# Engineering a nanobody against a phage tail assembly protein

The starting design is a 112-residue nanobody that finds no reliable position on its target, a phage tail assembly protein from Burkholderiaceae. Every structure and outcome here comes from computation, and none from measurement.

Target sequence: MNQPDEKTIPLRKPVKLGSGESEVVYDKLPLREPTAGELDKATSTGGSNIGIGITLIHLVSGLPKSAVEKLSQRDFAEANEYLAGFTDDGPTASAT

Starting nanobody: EVQLVESGGGLVQAGGSLRLSCVASGITISGDSMAWYRQPPGNERDWVATILDDFTRYADSVKGRFTVSRDNAKNTLYLQMNSLEPEDTATYYCWDDEHEIWGQGTLVTVSS

Computed backbone of the complex, before any changes:
Amino acid sequence: MNQPDEKTIPLRKPVKLGSGESEVVYDKLPLREPTAGELDKATSTGGSNIGIGITLIHLVSGLPKSAVEKLSQRDFAEANEYLAGFTDDGPTASAT
Amino acid sequence: EVQLVESGGGLVQAGGSLRLSCVASGITISGDSMAWYRQPPGNERDWVATILDDFTRYADSVKGRFTVSRDNAKNTLYLQMNSLEPEDTATYYCWDDEHEIWGQGTLVTVSS
Repeated sequence: MNQPDEKTIPLRKPVKLGSGESEVVYDKLPLREPTAGELDKATSTGGSNIGIGITLIHLVSGLPKSAVEKLSQRDFAEANEYLAGFTDDGPTASAT
Repeated sequence: EVQLVESGGGLVQAGGSLRLSCVASGITISGDSMAWYRQPPGNERDWVATILDDFTRYADSVKGRFTVSRDNAKNTLYLQMNSLEPEDTATYYCWDDEHEIWGQGTLVTVSS
């Protein structure tokens, strides 16, 4: 599995927040390996499995949580697939 | 009325420090994911720092120089900016992610 330490996903559907002069456009999603603390925070506050993914992407990318909530399904799935790659290959997987 | 109001911006010499404040009214910010963004003149609004409970995260360009913090008793978010550079010149905005609101912004100008 090709699992780079960081990956910037170009968004198929850029996300826009606000309007006019306060409009912010996100056309890419910079990701990196989450810390254990970020994983813990996401799982403790996320509610649903989708909500956990939204919180984790928010924490690792810096995009507002509301912007992450507006990601297209295909972009959201690609982000989660990248992030899941760290847990599949974790060299510290506990024997206990 | 729900609003975020930034203050503390101004003109400062390179190498100087400023502390920005973002006072929330009509909402309680305790437990919310809050962030600072900045918009340099003629550029897009860029992420600066995020705080959620005890978790903080910083853009690489400000790491080690800026510190985000929150005082729940005062319902206020802070950004301590040290070792300021001309590249830090921007309008700084406070964002509350839970309520999806921006502040009005406070201008920081760093002169060489």

Residues are numbered sequentially along each chain, without an antibody numbering scheme. Each step mutates the incumbent, the best design so far, and is judged against it.

## Step 1. Position 53

The first mutation is D to Y at position 53, in CDR2. With the incumbent's placement unresolved, the aspartate has no identifiable partner.

Exchanging this small acid for a large aromatic ring is predicted to impair binding. The variant is also unplaced, so contacts cannot explain the result, and the starting design stays.

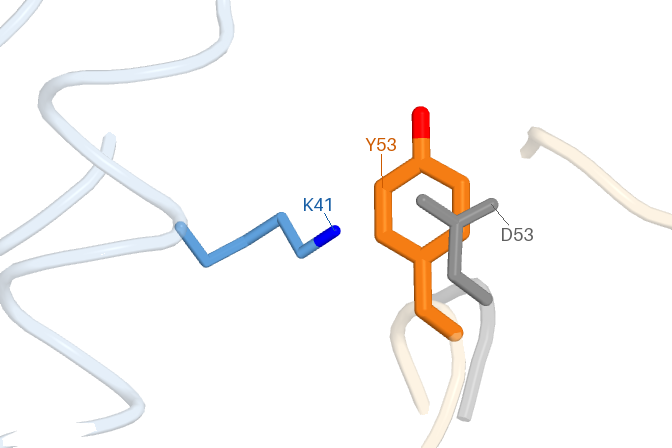
D to Y at position 53 is shown with target K41, with the old side chain gray, the new one orange and the target blue. Only one of the repeated predictions is pictured each time, with dashes for its possible hydrogen bonds; the text follows the consensus of the predictions, so the two can differ.

## Step 2. Position 97

In CDR3, D to I at position 97 replaces another aspartate of unknown contacts with a branched hydrocarbon.

The mutation is expected to hurt and is dropped. No dependable pose emerges to show whether the lost charge or the new shape is responsible.

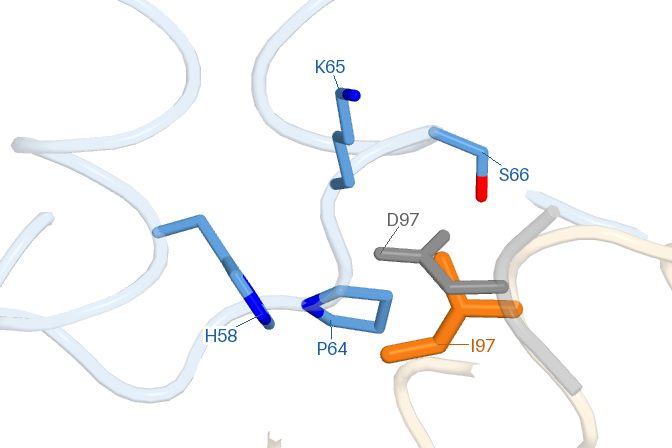
D to I at position 97 appears with target H58, P64, K65 and S66.

## Step 3. Positions 55, 57 and 97

Three conservative mutations come together: F to W at position 55 and R to K at position 57 in CDR2, and D to E at position 97 in CDR3. None of the old residues has an assignable contact.

The set is predicted to be damaging and is discarded. Each side chain keeps its chemical class while changing shape, but the binder remains unplaced and no single mutation can be blamed.

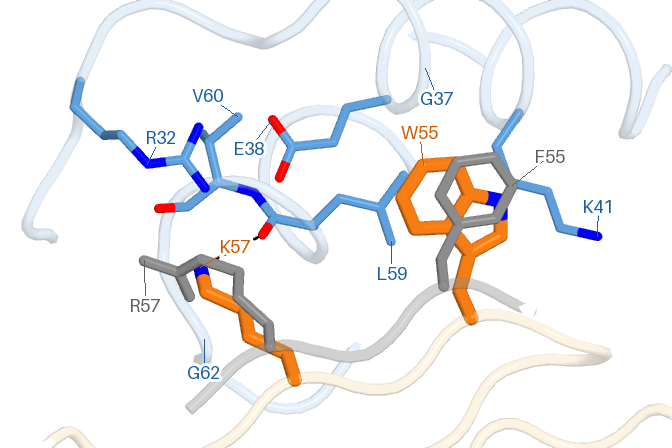
F to W at position 55 and R to K at position 57 are drawn with target residues including R32, E38, K41 and L59.

## Step 4. Position 53

D to F at position 53 puts a ring without a hydroxyl in place of the CDR2 aspartate, whose partners are still undefined.

This is expected to reduce affinity, and the aspartate stays. Since tyrosine and phenylalanine both fare poorly, the position may disfavor bulk or benefit from charge, although there is no reliable structure to confirm either idea.

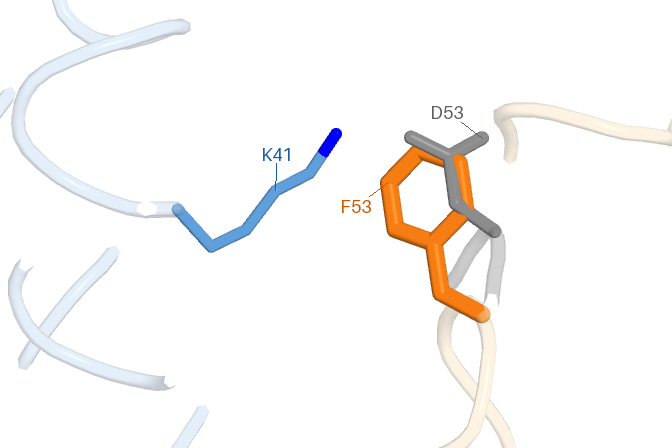
D to F at position 53 is shown with target K41.

## Step 5. Position 95

W to V at position 95 shrinks a large aromatic residue at the start of CDR3. What the tryptophan touches is uncertain.

The smaller side chain is predicted to impair binding and is not kept. Valine may offer too little nonpolar surface, but without a settled pose this is conjecture.

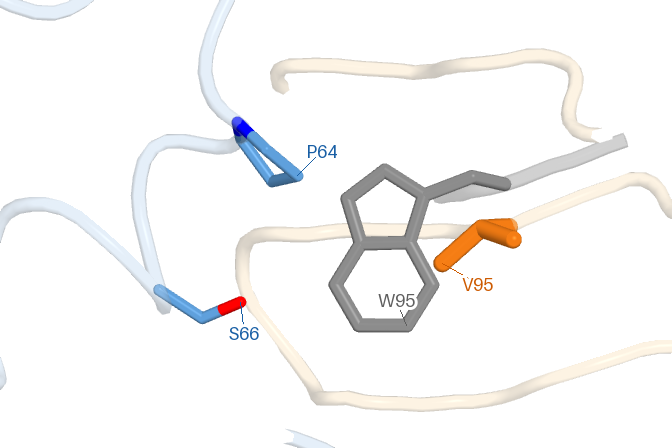
W to V at position 95 appears with target P64 and S66.

## Step 6. Position 50

T to D at position 50 introduces a negative charge in CDR2, replacing a threonine with no established contacts.

The mutation is predicted to be tolerated, leaving the design about level with the incumbent. Its placement is still unresolved, and the starting sequence continues unchanged.

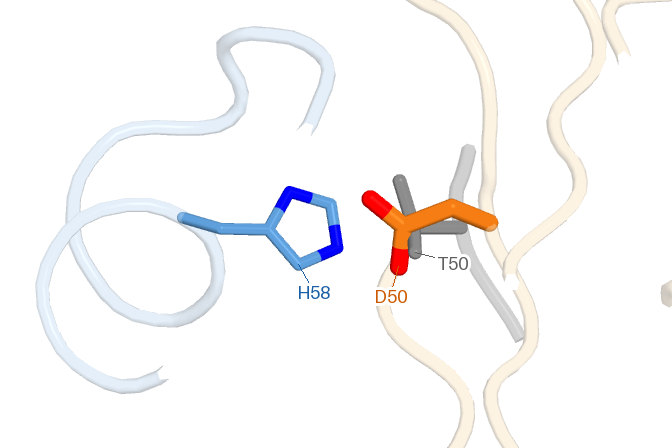
T to D at position 50 is drawn with target H58.

## Step 7. Position 52

L to M at position 52 exchanges a branched CDR2 side chain for a longer, more flexible one. The leucine has no defined partner.

This mutation is predicted to improve binding, and the variant becomes the incumbent. The nanobody now adopts a credible pose, with M52 resting against target K41 and T55, both in helices. Methionine may conform to the lysine's hydrocarbon stem and the neighboring threonine more readily than leucine can.

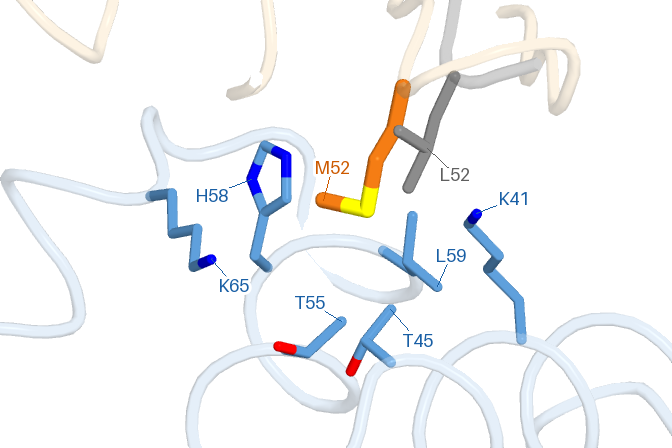
L to M at position 52 is shown among target K41, T45, T55, H58, L59 and K65.

## Step 8. Positions 57, 97 and 100

This step combines R to S at position 57, D to R at position 97 and E to T at position 100. In the incumbent, R57 forms a salt bridge with target E38 while lying near target R32. Binder D97 leans on target K65 and hydrogen-bonds to the backbone of K65 and S66 and to the S66 side chain. Binder E100, in CDR3, touches target S66 and pairs with K70, close to the like-charged E69.

The combination is predicted to be severely damaging and is rejected. The defined pose disappears, plausibly because two salt bridges and a cluster of hydrogen bonds are disturbed at once. Their shares cannot be separated.

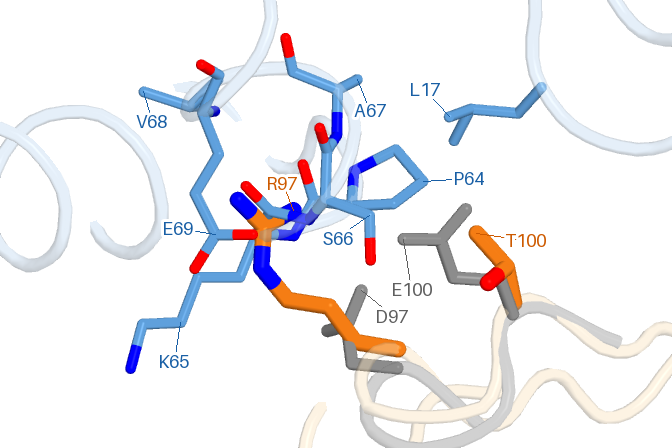
D to R at position 97 and E to T at position 100 are overlaid on the earlier pose, with target residues including K65, S66 and E69.

## Step 9. Position 97

D to S at position 97 alters only the aspartate that hydrogen-bonds to target K65 and S66.

Serine is expected to reduce affinity sharply, so D97 remains. The nanobody again loses its reliable placement. A carboxylate can accept several hydrogen bonds at once and complement a nearby lysine, which a short, neutral hydroxyl probably cannot match.

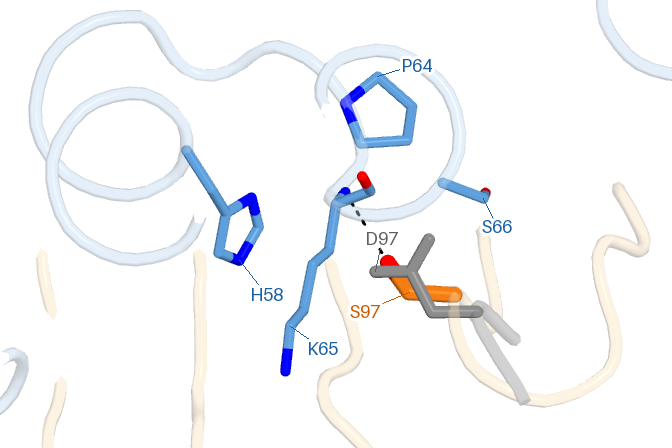
D to S at position 97 appears with target H58, P64, K65 and S66.

## Step 10. Position 57

R to N at position 57 removes the CDR2 arginine that pairs with target E38 and sits close to the positive target R32.

The mutation is predicted to be advantageous and is carried forward. N57 hydrogen-bonds to target E38 and to the backbone of target L59. The neutral amide seems to preserve polar contact while relieving repulsion from R32, which suggests that a salt bridge must be weighed together with its surroundings.

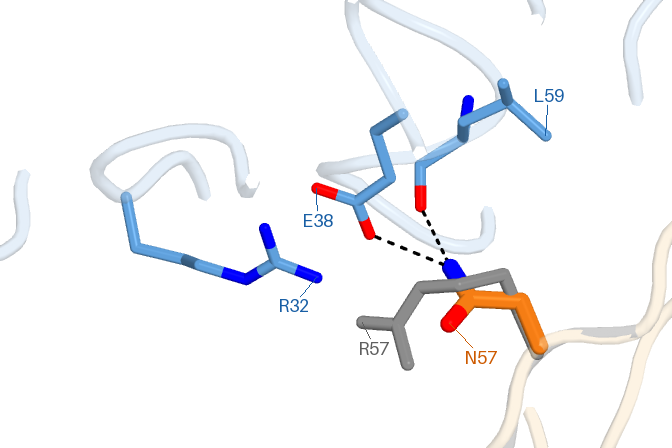
R to N at position 57 is drawn with target R32, E38 and L59.

## Step 11. Position 55

F to D at position 55 substitutes a small acid for a CDR2 ring that lies against target G37, E38, K41 and L59.

The exchange is expected to enhance affinity, giving a new incumbent. D55 forms a salt bridge with target K41, and the surrounding contacts rearrange. Binder W47 now packs against target H58, binder T50 hydrogen-bonds to that histidine, and the backbone of binder T56 bonds to K41. In return, binder S33 loses its hydrogen bond to H58, while binder M52 and D53 give up their packing and salt bridge with K41. The gain probably reflects this whole reseating as well as the new charge pair.

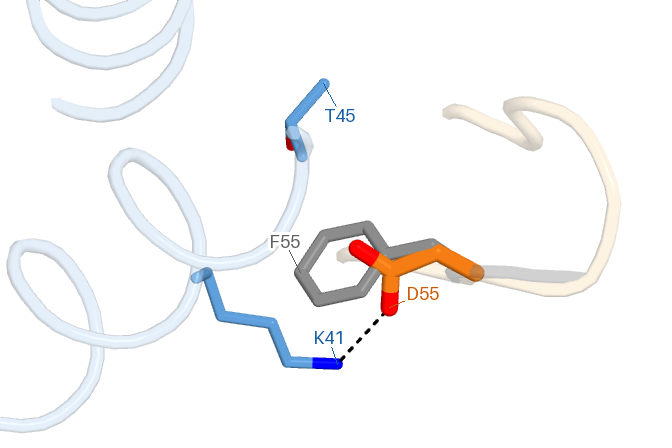
F to D at position 55 is shown with target K41 and T45, with the old binder laid onto the new pose.

## Step 12. Positions 56, 57 and 100

The mutations are T to Q at position 56, N to E at position 57 and E to Y at position 100. Beforehand, the T56 backbone bonds to target K41, N57 has come to rest against target K41 and L59, and E100 pairs with target K70.

Together they are predicted to impair binding greatly, and none is kept. E57 gains a salt bridge to target K41, but Q56 makes no lasting contact, and Y100 lies against target S66 and K70 without a charge pair. The lost polar interactions may outweigh a second acid at K41, though no mutation is tested alone.

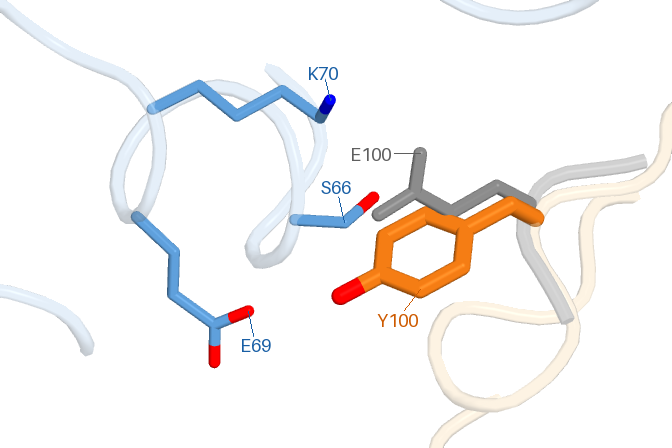
E to Y at position 100 appears with target S66, E69 and K70.

## Step 13. Positions 54, 95 and 99

D to E at position 54 in CDR2 accompanies W to L at position 95 and H to Y at position 99 in CDR3. Of the old residues, only W95 consistently touches the target, packing against L17, G18 and P64 and hydrogen-bonding to S66.

The trio is expected to help, and all three enter the incumbent. L95 retains contact with target L17 and P64, while E54 and Y99 have no stable partners. Binder E100 and W102 now reach target L17, and E100 makes a backbone-to-backbone hydrogen bond with target G18. Binder R45 leaves target V24, and D97 loses its bond to the target K65 backbone.

Leucine may let the target loop approach while supplying packing that the shorter valine of step 5 could not. That comparison involves different backgrounds, however, and the credit here belongs to the group.

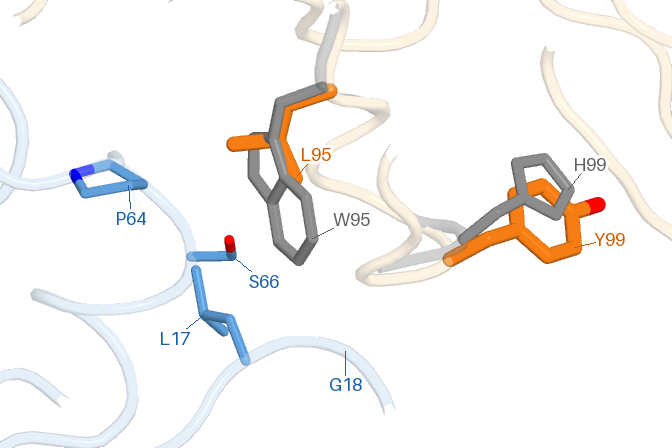
W to L at position 95 and H to Y at position 99 are drawn with target L17, G18, P64 and S66.

## Step 14. Positions 33, 57 and 97

S to R at position 33, in CDR1, joins N to I at position 57 and D to T at position 97. S33 only grazes target K65, N57 lies against target K41 and L59, and D97 contacts target K65 and hydrogen-bonds to S66.

This set is expected to reduce affinity, so the incumbent stands. The nanobody adopts a different pose. R33 pairs with target E38 and bonds to the L59 backbone, but approaches the target's positive R32 and K41. I57 meets target E6, P30 and R32, and T97 meets target G62 and L63. Charge repulsion and the lost S66 bonds could both contribute.

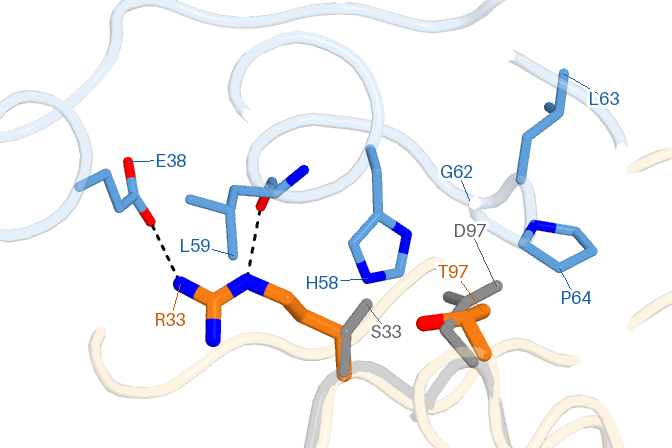
S to R at position 33 and D to T at position 97 appear with target residues including E38, L59, G62 and L63, with the old binder laid onto the new pose.

## Step 15. Positions 52, 55 and 56

CDR2 receives M to Y at position 52, D to E at position 55 and T to A at position 56. At this point M52 rests on target K65, while D55 and the T56 backbone both engage target K41.

The combination is predicted to be damaging and is set aside. Only glancing contacts remain at these positions: Y52 with target K65, E55 with target K41 and T45, and A56 with K41. Binder T50 also stops packing against target H58. The loop's fit apparently depends on shape, since the salt bridge vanishes although the charge is conserved.

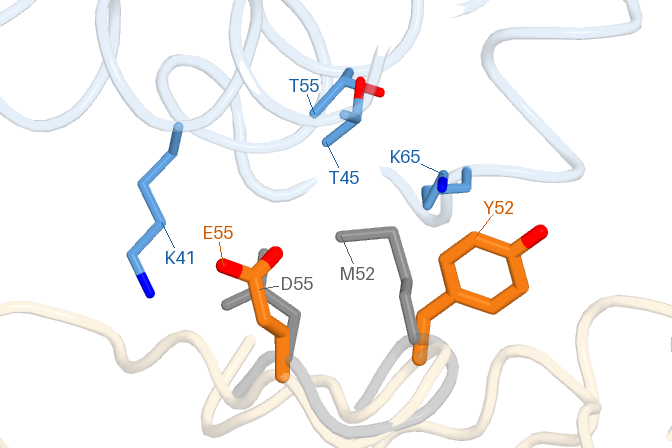
M to Y at position 52 and D to E at position 55 are shown with target K41, T45, T55 and K65.

## Step 16. Position 97

D to I at position 97 repeats step 2 in the present incumbent, where the aspartate sits against target K65 and S66 and bonds to the serine's backbone and side chain.

The mutation is expected to hurt badly and is rejected. No trustworthy pose survives, most likely because isoleucine's side chain cannot make either hydrogen bond.

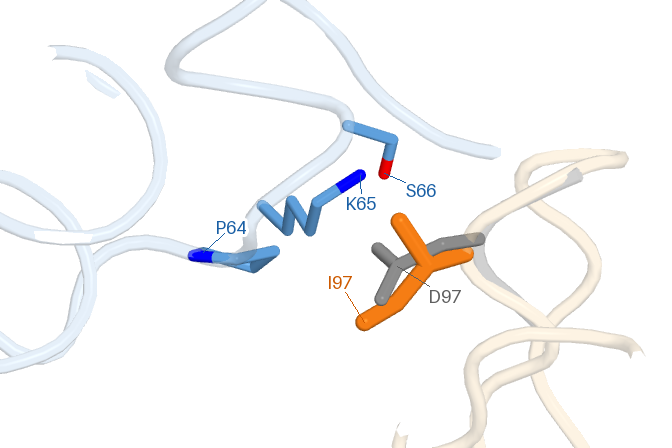
D to I at position 97 is overlaid on the earlier pose with target P64, K65 and S66.

## The resulting design and what the target favors

The best design is the incumbent from step 13, carrying M52, E54, D55, N57, L95 and Y99. Its interface is modelled with confidence, and its mutations are together predicted to improve binding greatly over the start.

Final nanobody: EVQLVESGGGLVQAGGSLRLSCVASGITISGDSMAWYRQPPGNERDWVATIMDEDTNYADSVKGRFTVSRDNAKNTLYLQMNSLEPEDTATYYCLDDEYEIWGQGTLVTVSS

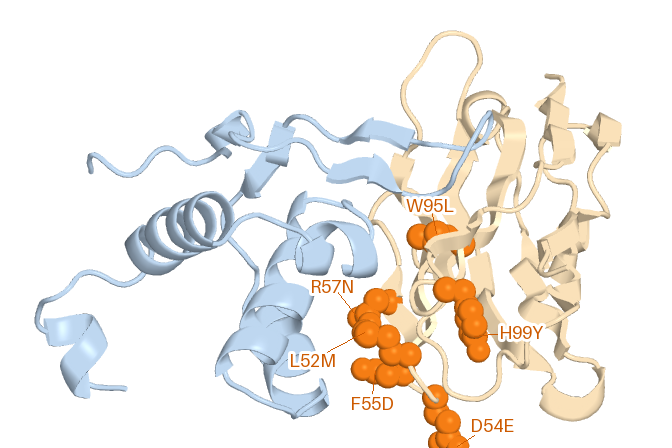
The final complex shows the target in pale blue and the binder in pale orange, with side chains that differ from the start as orange spheres.

The predictions favor three well-placed acids on the binder: D55 pairing with target K41, E100 pairing with target K70, and D97 hydrogen-bonding to target S66. The evidence is strongest for aspartate at position 97, since every variant that replaces it fares worse.

In CDR2, they favor a flexible methionine at position 52 against target K65 and a neutral amide at position 57 against target K41 and L59. Binder T50 and the T56 backbone add hydrogen bonds to target H58 and K41, respectively.

Nonpolar packing completes the modelled interface, with a medium-sized leucine at position 95 and framework W102 covering target L17 and P64. Elsewhere in the framework, W47 lies on target H58, L59 and G62, Y37 engages target G62 and P64, and E44 pairs with target K28. No step tests these framework residues.

The predictions argue against aromatic rings at position 53 and valine at position 95, at least in the starting background. They also suggest avoiding positive charge near target R32, and combinations that break the polar contacts with target K41, S66 or K70.